The target is a PfkB domain-containing protein from Shigella dysenteriae.

Target sequence: MLDIPEMRDALHFVLELTDIYMPSEGEVLLLSPHSTPERAIAGFLEEGVKEVIVKRGNQGASYYSANEQFHVESYPVEEVDPTGAGDCFGGAWIACRQLGFDVHRALQYANACGALAVTRRGPMEGTSRLAEIEAFIQRHDMSIQEAAQ

Starting antibody Fv, numbered sequentially along each chain: VH: EVQLQESGPSLVKPSQTLSLTCSVTGDSALSKTQSWIRKFPGNKLEYMGYIFDQVNIYYHPSLKSRISITRDTSKNQHYLQLSSVTTEDTATYYCANLLLTYWGEGTLVTVSA VL: DIVLTQSPATLSVTPGDSVSLSCRASQSVNNELHWYQQKSHESPRLLIKYASKLESGIPSRFSGSGSGTDFTLSINSVETEDFGMYFCQQEHTTLVTFGGGTKLEIK

In silico complex, binder last:
Amino acid sequence: MLDIPEMRDALHFVLELTDIYMPSEGEVLLLSPHSTPERAIAGFLEEGVKEVIVKRGNQGASYYSANEQFHVESYPVEEVDPTGAGDCFGGAWIACRQLGFDVHRALQYANACGALAVTRRGPMEGTSRLAEIEAFIQRHDMSIQEAAQ
Amino acid sequence: EVQLQESGPSLVKPSQTLSLTCSVTGDSALSKTQSWIRKFPGNKLEYMGYIFDQVNIYYHPSLKSRISITRDTSKNQHYLQLSSVTTEDTATYYCANLLLTYWGEGTLVTVSA
Amino acid sequence: DIVLTQSPATLSVTPGDSVSLSCRASQSVNNELHWYQQKSHESPRLLIKYASKLESGIPSRFSGSGSGTDFTLSINSVETEDFGMYFCQQEHTTLVTFGGGTKLEIK
């Protein structure tokens, strides 16, 4: 949308002030001078971004910081409408961190929220409350444990 | 301040496996993502590969069948293994961060019978 | 592989001279070309990133220019501490490559 040279400079300046950056996998290179996603993520962290969370759709989500790296697998769901999944992911992440969840648990919940959002039509139908997210995760974990038995 | 230090044997016999350790001190993402580079006699530098995380690992195509880069994040270490070495693998080996802004001191490894 | 050809191979100068070192890429690397210095018994030190951006802590007598395939490192008024090897490096592709180097030595 705003792909002019002056916008790239402005976005780089904003990244220097940003603690958390949550790109989708296709957006990782957008704000980076690097041509490799791994180098782009390393660059963001070296420039002062504290946390980078890459949303990978049906491949899950990945978290990177100076201290920790985590990856959570996707929740298998039938996608109805992807609209708003990223906003649900971001909102759930922020809410979980404000509630004191550690990084790994917050990532699981954000990923589950995004998965639930795509099972519903439109942004209003895609929003989920924490209790609904917890129930979804619990059902998924029980299903995995029963299959392993 | 970030510091990187290579360690391992300085002499390896042909057909053996060259094994090196990179230790990282200092606080940064640099302890999680690492590259290996070697400098041959005659000042030729070769990028050998990197590890970014457990699944995102890259190897130079000419080394792909012989190279392994692994890490232990609890120790802030990563490891280079190069199997089936020949005298042509004699070089100074460096570890560096993924972006190549910080380099270790380098360690000379000689491959000789 | 992207081949980086540096010239000259050796450059003999007197302190105070101004010099330019060339790096030519076999295909465009846009501005993803970096310059390193390596003195005897030291590891490489990043000088210039993205063709022209001076790394923090590097003296302003160093500068870089170019884009695409032709790149230049310039040193205005060489000091005795500047003697050593200089390498260009590209990161346009996942496989990083280096130039063969230019040796800057005292005349």
């Amino acid at each position: 949308m705003l792909d002019i040279p002056e916008m790239r400079d402005a976005l780089h300046f904003v990244l220097e002030l940003t603690d958390i950056y949550m790109p989708s996998e296709g957006e990782v290179l957008l704000l980076s001078p690097h041509s490799t996603p791994e180098r782009a993520i390393a660059g963001f962290l070296e420039e002062g971004v504290k946390e980078v969370i890459v949303k990978r759709g049906n491949q899950g989500a990945s978290y990177y910081s100076a201290n920790e790296q985590f990856h959570v697998e996707s929740y298998p769901v039938e996608e109805v409408d992807p609209t708003g999944a990223g906003d649900c992911f971001g909102g759930a992440w922020i809410a979980c961190r404000q509630l004191g969840f550690d990084v790994h648990r917050a990532l699981q919940y954000a990923n589950a929220c995004g998965a639930l959002a795509v099972t519903r039509r439109g942004p209003m139908e895609g929003t989920s409350r924490l209790a609904e997210i917890e129930a979804f995760i619990q059902r998924h974990d029980m299903s995995i444990q029963e299959a392993a038995q | 301040e970030v510091q990187l230090q290579e360690s391992g044997p300085s002499l390896v016999k042909p057909s053996q496996t060259l094994s090196l350790t990179c230790s990282v001190t200092g606080d940064s993402a640099l302890s999680k993502t690492q590259s290996w580079i070697r400098k041959f006699p005659g000042n030729k530098l070769e990028y050998m590969g990197y590890i970014f995380d457990q699944v995102n690992i890259y190897y130079h195509p000419s080394l792909k069948s012989r190279i392994s880069i692994t890490r232990d994040t609890s120790k802030n270490q990563h490891y280079l293994q190069l199997s089936s070495v020949t005298t042509e693998d004699t070089a100074t080996y460096y570890c560096a961060n993924l972006l190549l802004t910080y380099w270790g001191e380098g360690t000379l490894v000689t491959v000789s019978a | 592989d992207i081949v980086l050809t540096q010239s000259p191979a050796t450059l003999s100068v007197t302190p105070g001279d101004s010099v330019s070192l060339s790096c030519r890429a076999s295909q465009s690397v846009n501005n993803e070309l970096h310059w390193y210095q390596q003195k005897s018994h030291e590891s490489p030190r990043l000088l210039i990133k993205y063709a022209s951006k001076l790394e923090s802590g590097i003296p302003s007598r160093f500068s870089g220019s170019g884009s695409g395939t032709d790149f230049t490192l310039s040193i205005n008024s060489v000091e005795t501490e500047d003697f050593g090897m200089y390498f260009c490096q590209q990161e346009h592709t996942t496989l990083v490559t280096f130039g063969g180097g230019t040796k800057l030595e005292i005349k």

All structures and binding effects here were computed rather than measured, and could be mistaken.

## Step 1: heavy S28D

Under heavy S28D, predicted binding to the target was essentially unaffected. In CDR-H1, serine had only grazed target A66, and aspartate grazed A66 and N67. The added charge found no partner, and the substitution was not kept.

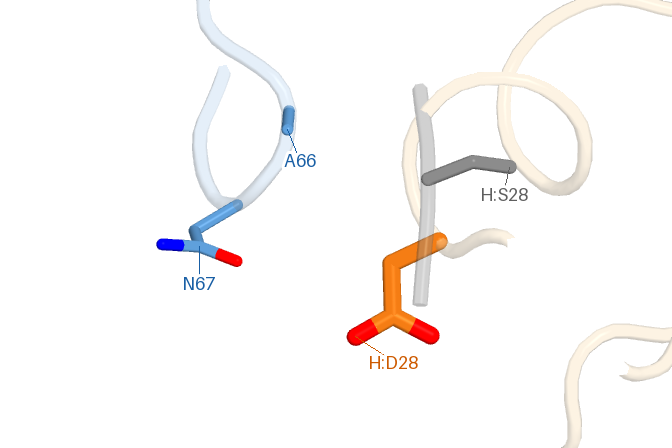
Heavy S28D near target A66 and N67, with the old side chain in gray, the new one in orange and target residues in blue. The close-ups each come from a single predicted structure, whose polar contacts are dashed; a bond that most other predictions lack is treated as absent in the text.

## Step 2: heavy L99Y

The predicted effect of heavy L99Y on affinity was strongly detrimental. This CDR-H3 leucine had nestled against target H34, R39, A42 and E46. With tyrosine, the complex could not be modelled reliably, so the new contacts were unknown. The larger ring may not have fitted the space. Leucine stayed.

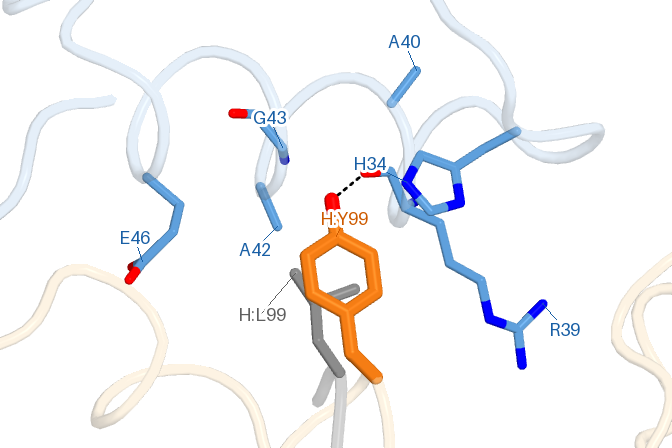
Heavy L99Y with target H34, R39, A40, A42, G43 and E46.

## Step 3: light V96E

Following light V96E, computed binding was about the same. Valine in CDR-L3 had scarcely reached target R39, whereas glutamate lay against it and formed a salt bridge. Light E91 and H92 gained backbone hydrogen bonds to target S35, while light E32 lost a bond to it. The cost of stripping water from the charges may have offset the new pairing, and valine was retained.

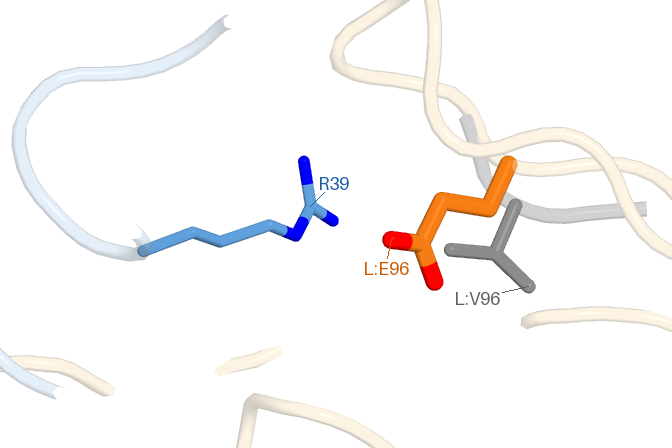
Light V96E beside target R39.

## Step 4: heavy D53V

Heavy D53V fell far behind the parent sequence in predicted binding. The CDR-H2 aspartate had hydrogen-bonded to target Y64; valine, which has no polar side-chain atoms, rested on target Q69 instead. Heavy F52 and R71 also lost their hydrogen bonds to Q69, and heavy N56 left target E38. Aspartate therefore seemed to hold a wider network in place, and it was kept.

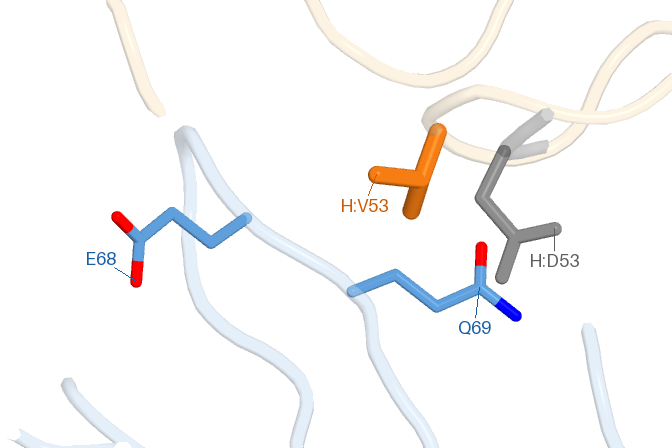
Heavy D53V near target E68 and Q69, with the old binder superimposed on the new pose.

## Step 5: light E91D

Our calculations indicated that light E91D favored complex formation. Glutamate in CDR-L3 had hydrogen-bonded to target H34. The shorter aspartate engaged target R39 through packing, a salt bridge and a backbone hydrogen bond. Meanwhile, light E32 and Y50 settled against H34, and light H92 bonded to target S35. Shortening the acid probably let several neighbors fit more closely. This variant became the parent sequence.

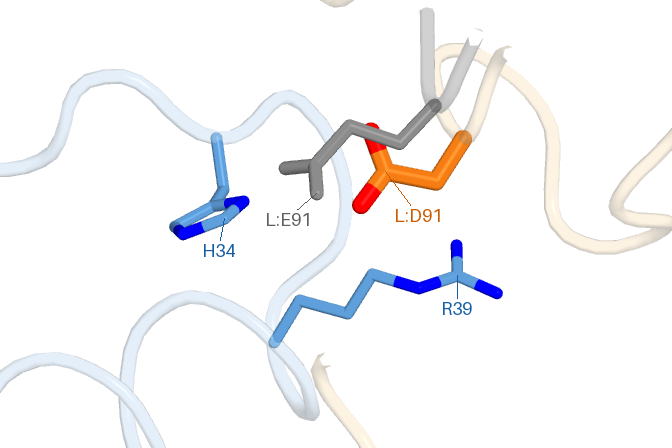
Light E91D with target H34 and R39.

## Step 6: heavy F52Y

There was reason to expect that heavy F52Y made binding weaker. Both rings at this CDR-H2 position lay against target E38, I41 and Y64, but the tyrosine variant lost the hydrogen bonds to target Q69 from both the heavy 52 backbone and heavy R71. Accommodating the hydroxyl may have nudged the loop out of position. Phenylalanine was retained.

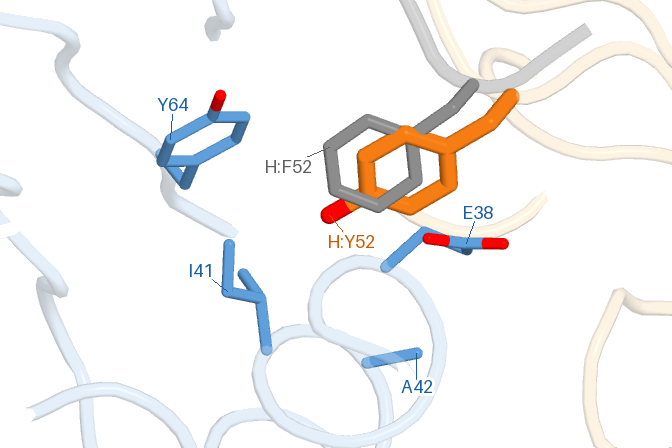
Heavy F52Y among target E38, I41, A42 and Y64.

## Step 7: heavy A29V

Under heavy A29V, modelled binding barely changed. Alanine in CDR-H1 had contacted target A66, and valine reached target L45 as well. The extra nonpolar contact was apparently too modest to matter, and the substitution was set aside.

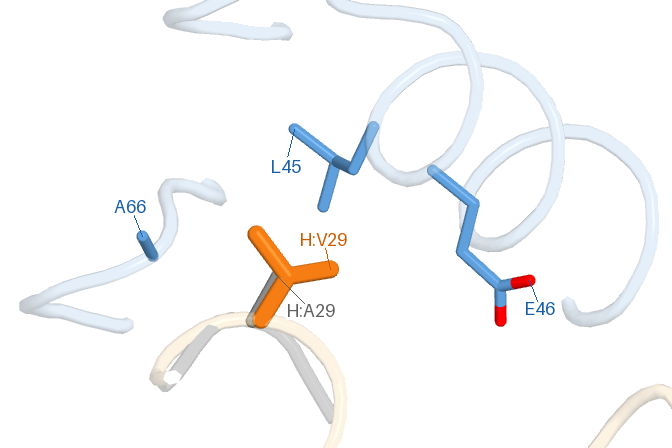
Heavy A29V near target L45, E46 and A66.

## Step 8: light S52D

No appreciable effect on affinity was expected from light S52D. Neither serine nor aspartate at this CDR-L2 position made lasting contact with the target, which probably explained the indifference. Serine remained.

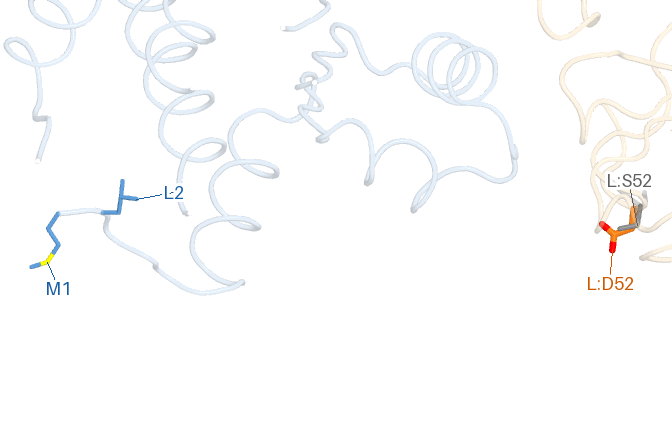
Light S52D with target M1 and L2.

## Step 9: heavy F52I and D53V

Following heavy F52I and D53V together, predicted binding was greatly reduced. Isoleucine kept the contact with target E38 but lost those that phenylalanine had made with I41, Y64 and Q69. Valine exchanged the hydrogen bond to Y64 for packing against target N67 and E68, and heavy R71 again lost Q69. A new salt bridge between light K53 and target D9 did not compensate.

Since D53V alone had been very damaging in step 4, the share due to F52I was uncertain. Neither was kept.

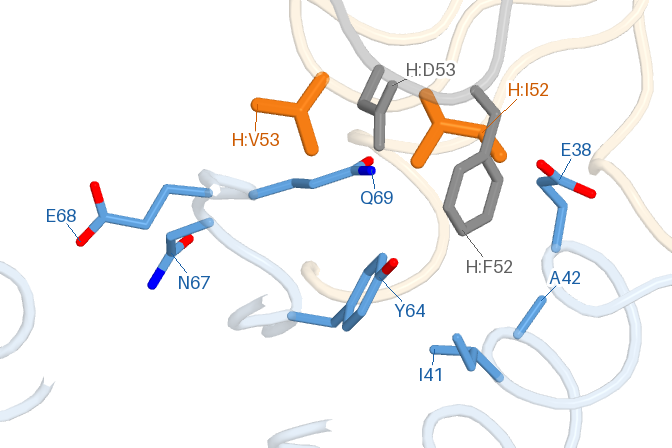
Heavy F52I and D53V with target E38, I41, A42, Y64, N67, E68 and Q69.

## Step 10: heavy S28F and Y50K

When heavy S28F and Y50K were set against the parent sequence, the parent held a large predicted advantage. In the current parent, heavy S28 hydrogen-bonded to target N67, whereas phenylalanine merely brushed target A66. In CDR-H2, heavy Y50 lightly touched target E38 and R39; lysine formed a salt bridge with E38 but brought its positive charge close to R39. The heavy R71 bond to target Q69 also disappeared. Repulsion, lost hydrogen bonds or both could have been responsible, and the pair was discarded.

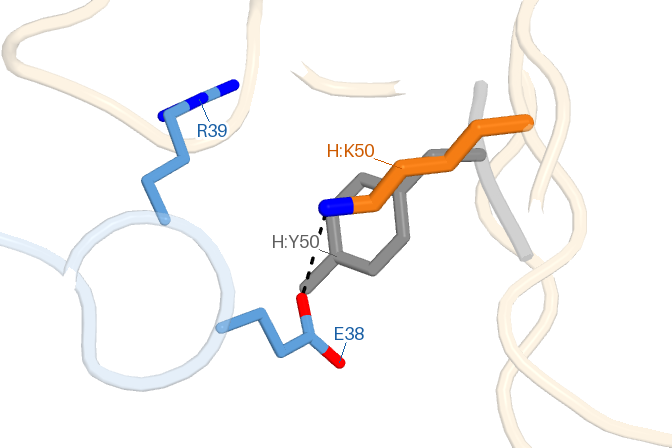
Heavy Y50K beside target E38 and R39.

## Step 11: heavy Q34L

The calculations indicated that heavy Q34L was roughly neutral toward complex formation. Neither side chain at this CDR-H1 position engaged the target steadily. Elsewhere, heavy K32 reached target Q69 and heavy T73 bonded to the backbone of target A148, while light D91 lost its backbone bond to target R39. These indirect shifts brought no net gain, so glutamine stayed.

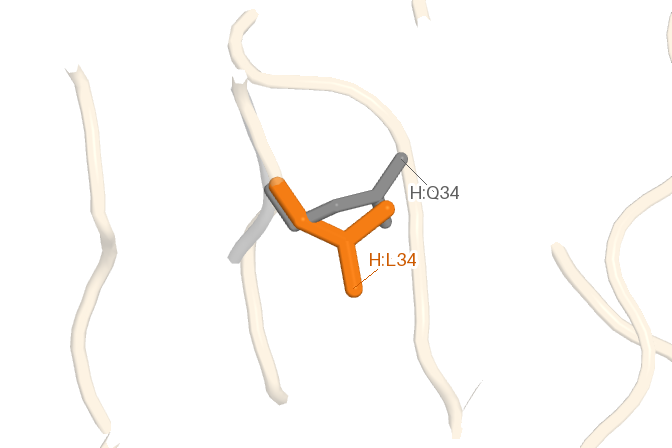
Heavy Q34L, with no target residue near enough to be shown.

## Step 12: light N31M and L54I

Light N31M with L54I was expected to make binding neither stronger nor weaker. At position 31 in CDR-L1, a glancing contact with target P33 gave way to one with target R8. Position 54 in CDR-L2 had no persistent target contact with either side chain. Both sites appeared peripheral, and neither substitution was adopted.

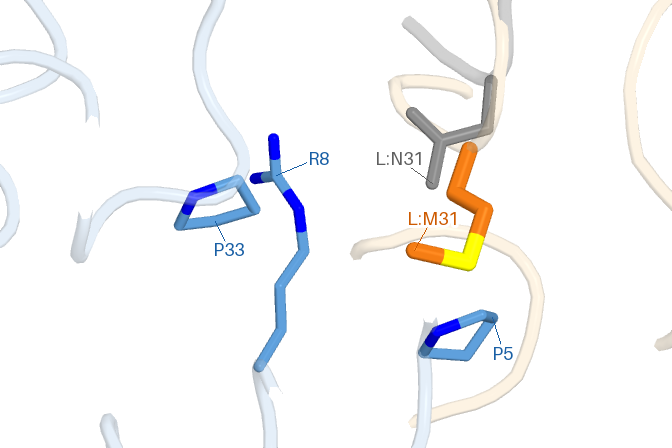
Light N31M near target P5, R8 and P33.

## Step 13: heavy K32L and V55R

Under heavy K32L and V55R, predicted binding was better. In CDR-H1, lysine had rested on target N67 alone, whereas leucine spread across N67, E68 and Q69. In CDR-H2, valine had made no lasting contact, but the longer arginine reached and lay against target H71. Both broadened the packing on this loop and strand, a plausible source of the gain, although neither was tested alone. The pair joined light E91D in the parent sequence.

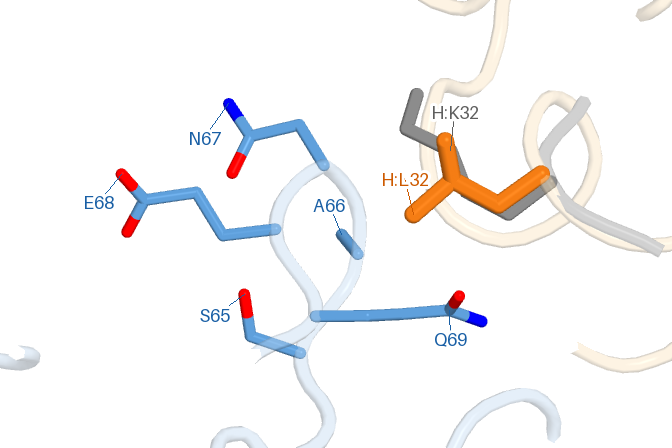
Heavy K32L with target S65, A66, N67, E68 and Q69.

## Step 14: light E32D and T94P

The computed effect of light E32D with T94P on affinity was detrimental. The CDR-L1 glutamate had lain against target P33 and H34 and hydrogen-bonded to both the side chain and backbone of S35. Aspartate kept only the side-chain bond. Proline in CDR-L3 preserved threonine's backbone bond to target R39 and added contact with T36, but light D91 lost its own backbone bond to R39. Either substitution might have loosened the fit, and both were dropped.

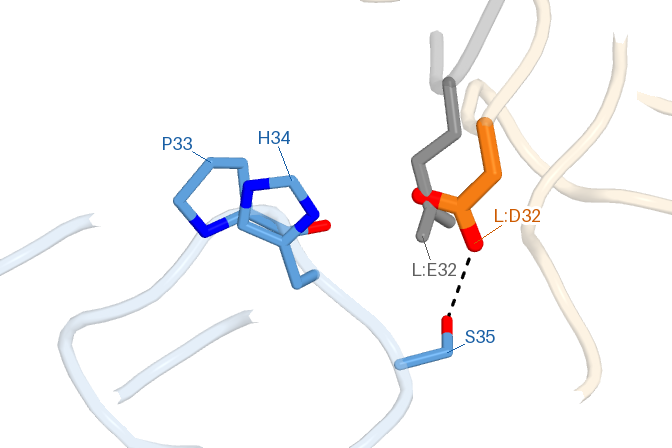
Light E32D beside target P33, H34 and S35.

## Step 15: heavy A29P and light E32D

Following heavy A29P and light E32D, modelled binding was reduced. Proline left alanine's partner, target A66, for L45 and E46, while heavy L30 gained contact with target A42 and L45. Light D32 only skimmed target P33 and H34 and made none of glutamate's bonds to S35. Its recurrence in weaker variants suggested that aspartate was too short here, though it was never tested alone. The parent sequence was retained.

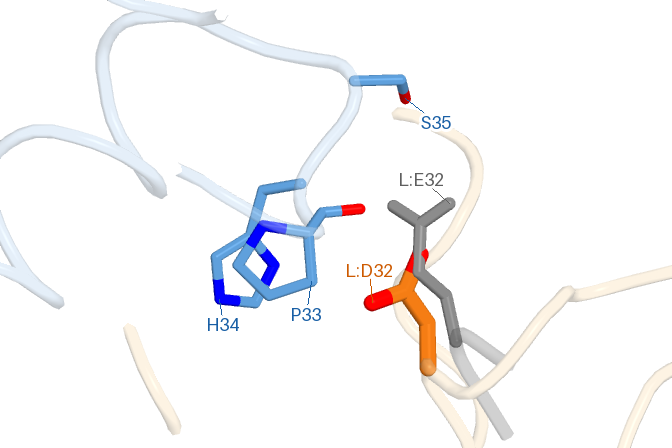
Light E32D with target P33, H34 and S35.

## The resulting design

The best design came from step 13 and carried light E91D, heavy K32L and heavy V55R. It was predicted to bind better than the starting antibody, with moderate confidence in the modelled interface.

Final sequence: VH: EVQLQESGPSLVKPSQTLSLTCSVTGDSALSLTQSWIRKFPGNKLEYMGYIFDQRNIYYHPSLKSRISITRDTSKNQHYLQLSSVTTEDTATYYCANLLLTYWGEGTLVTVSA VL: DIVLTQSPATLSVTPGDSVSLSCRASQSVNNELHWYQQKSHESPRLLIKYASKLESGIPSRFSGSGSGTDFTLSINSVETEDFGMYFCQQDHTTLVTFGGGTKLEIK

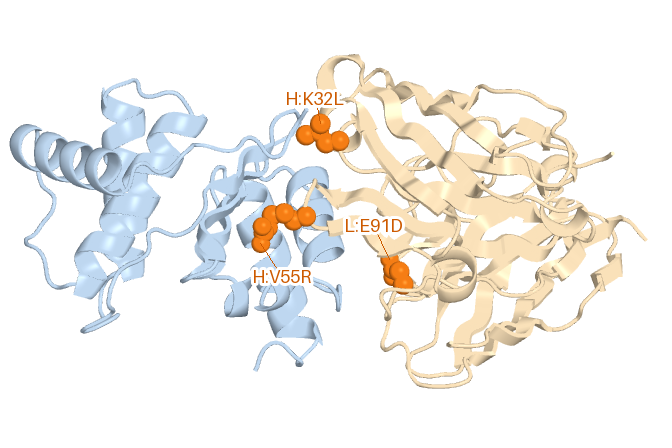
The final complex, with the target in pale blue, the binder in pale orange and side chains that differ from the start as orange spheres.

## What the target wants

On the heavy chain, the predictions favored leucine at 99 against the target helix bearing R39, A42 and E46, phenylalanine at 52 over target E38, I41 and Y64, and aspartate at 53 to hydrogen-bond to Y64. Every variant that lost the bond from heavy R71 to target Q69 fared worse. Heavy L32 and R55 were favored as a pair, extending the packing over target N67 to Q69 and H71.

On the light chain, the predictions favored acids of the appropriate length: a short aspartate at 91 beside target R39 and, less certainly, a longer glutamate at 32 reaching target P33, H34 and S35.

They argued against tyrosine at heavy 52 or 99 and valine at heavy 53 and, more tentatively, against lysine at heavy 50 near target R39 or shortening light E32. An added salt bridge or peripheral contact did not by itself ensure better predicted binding; the gains came when packing broadened while the existing network largely held.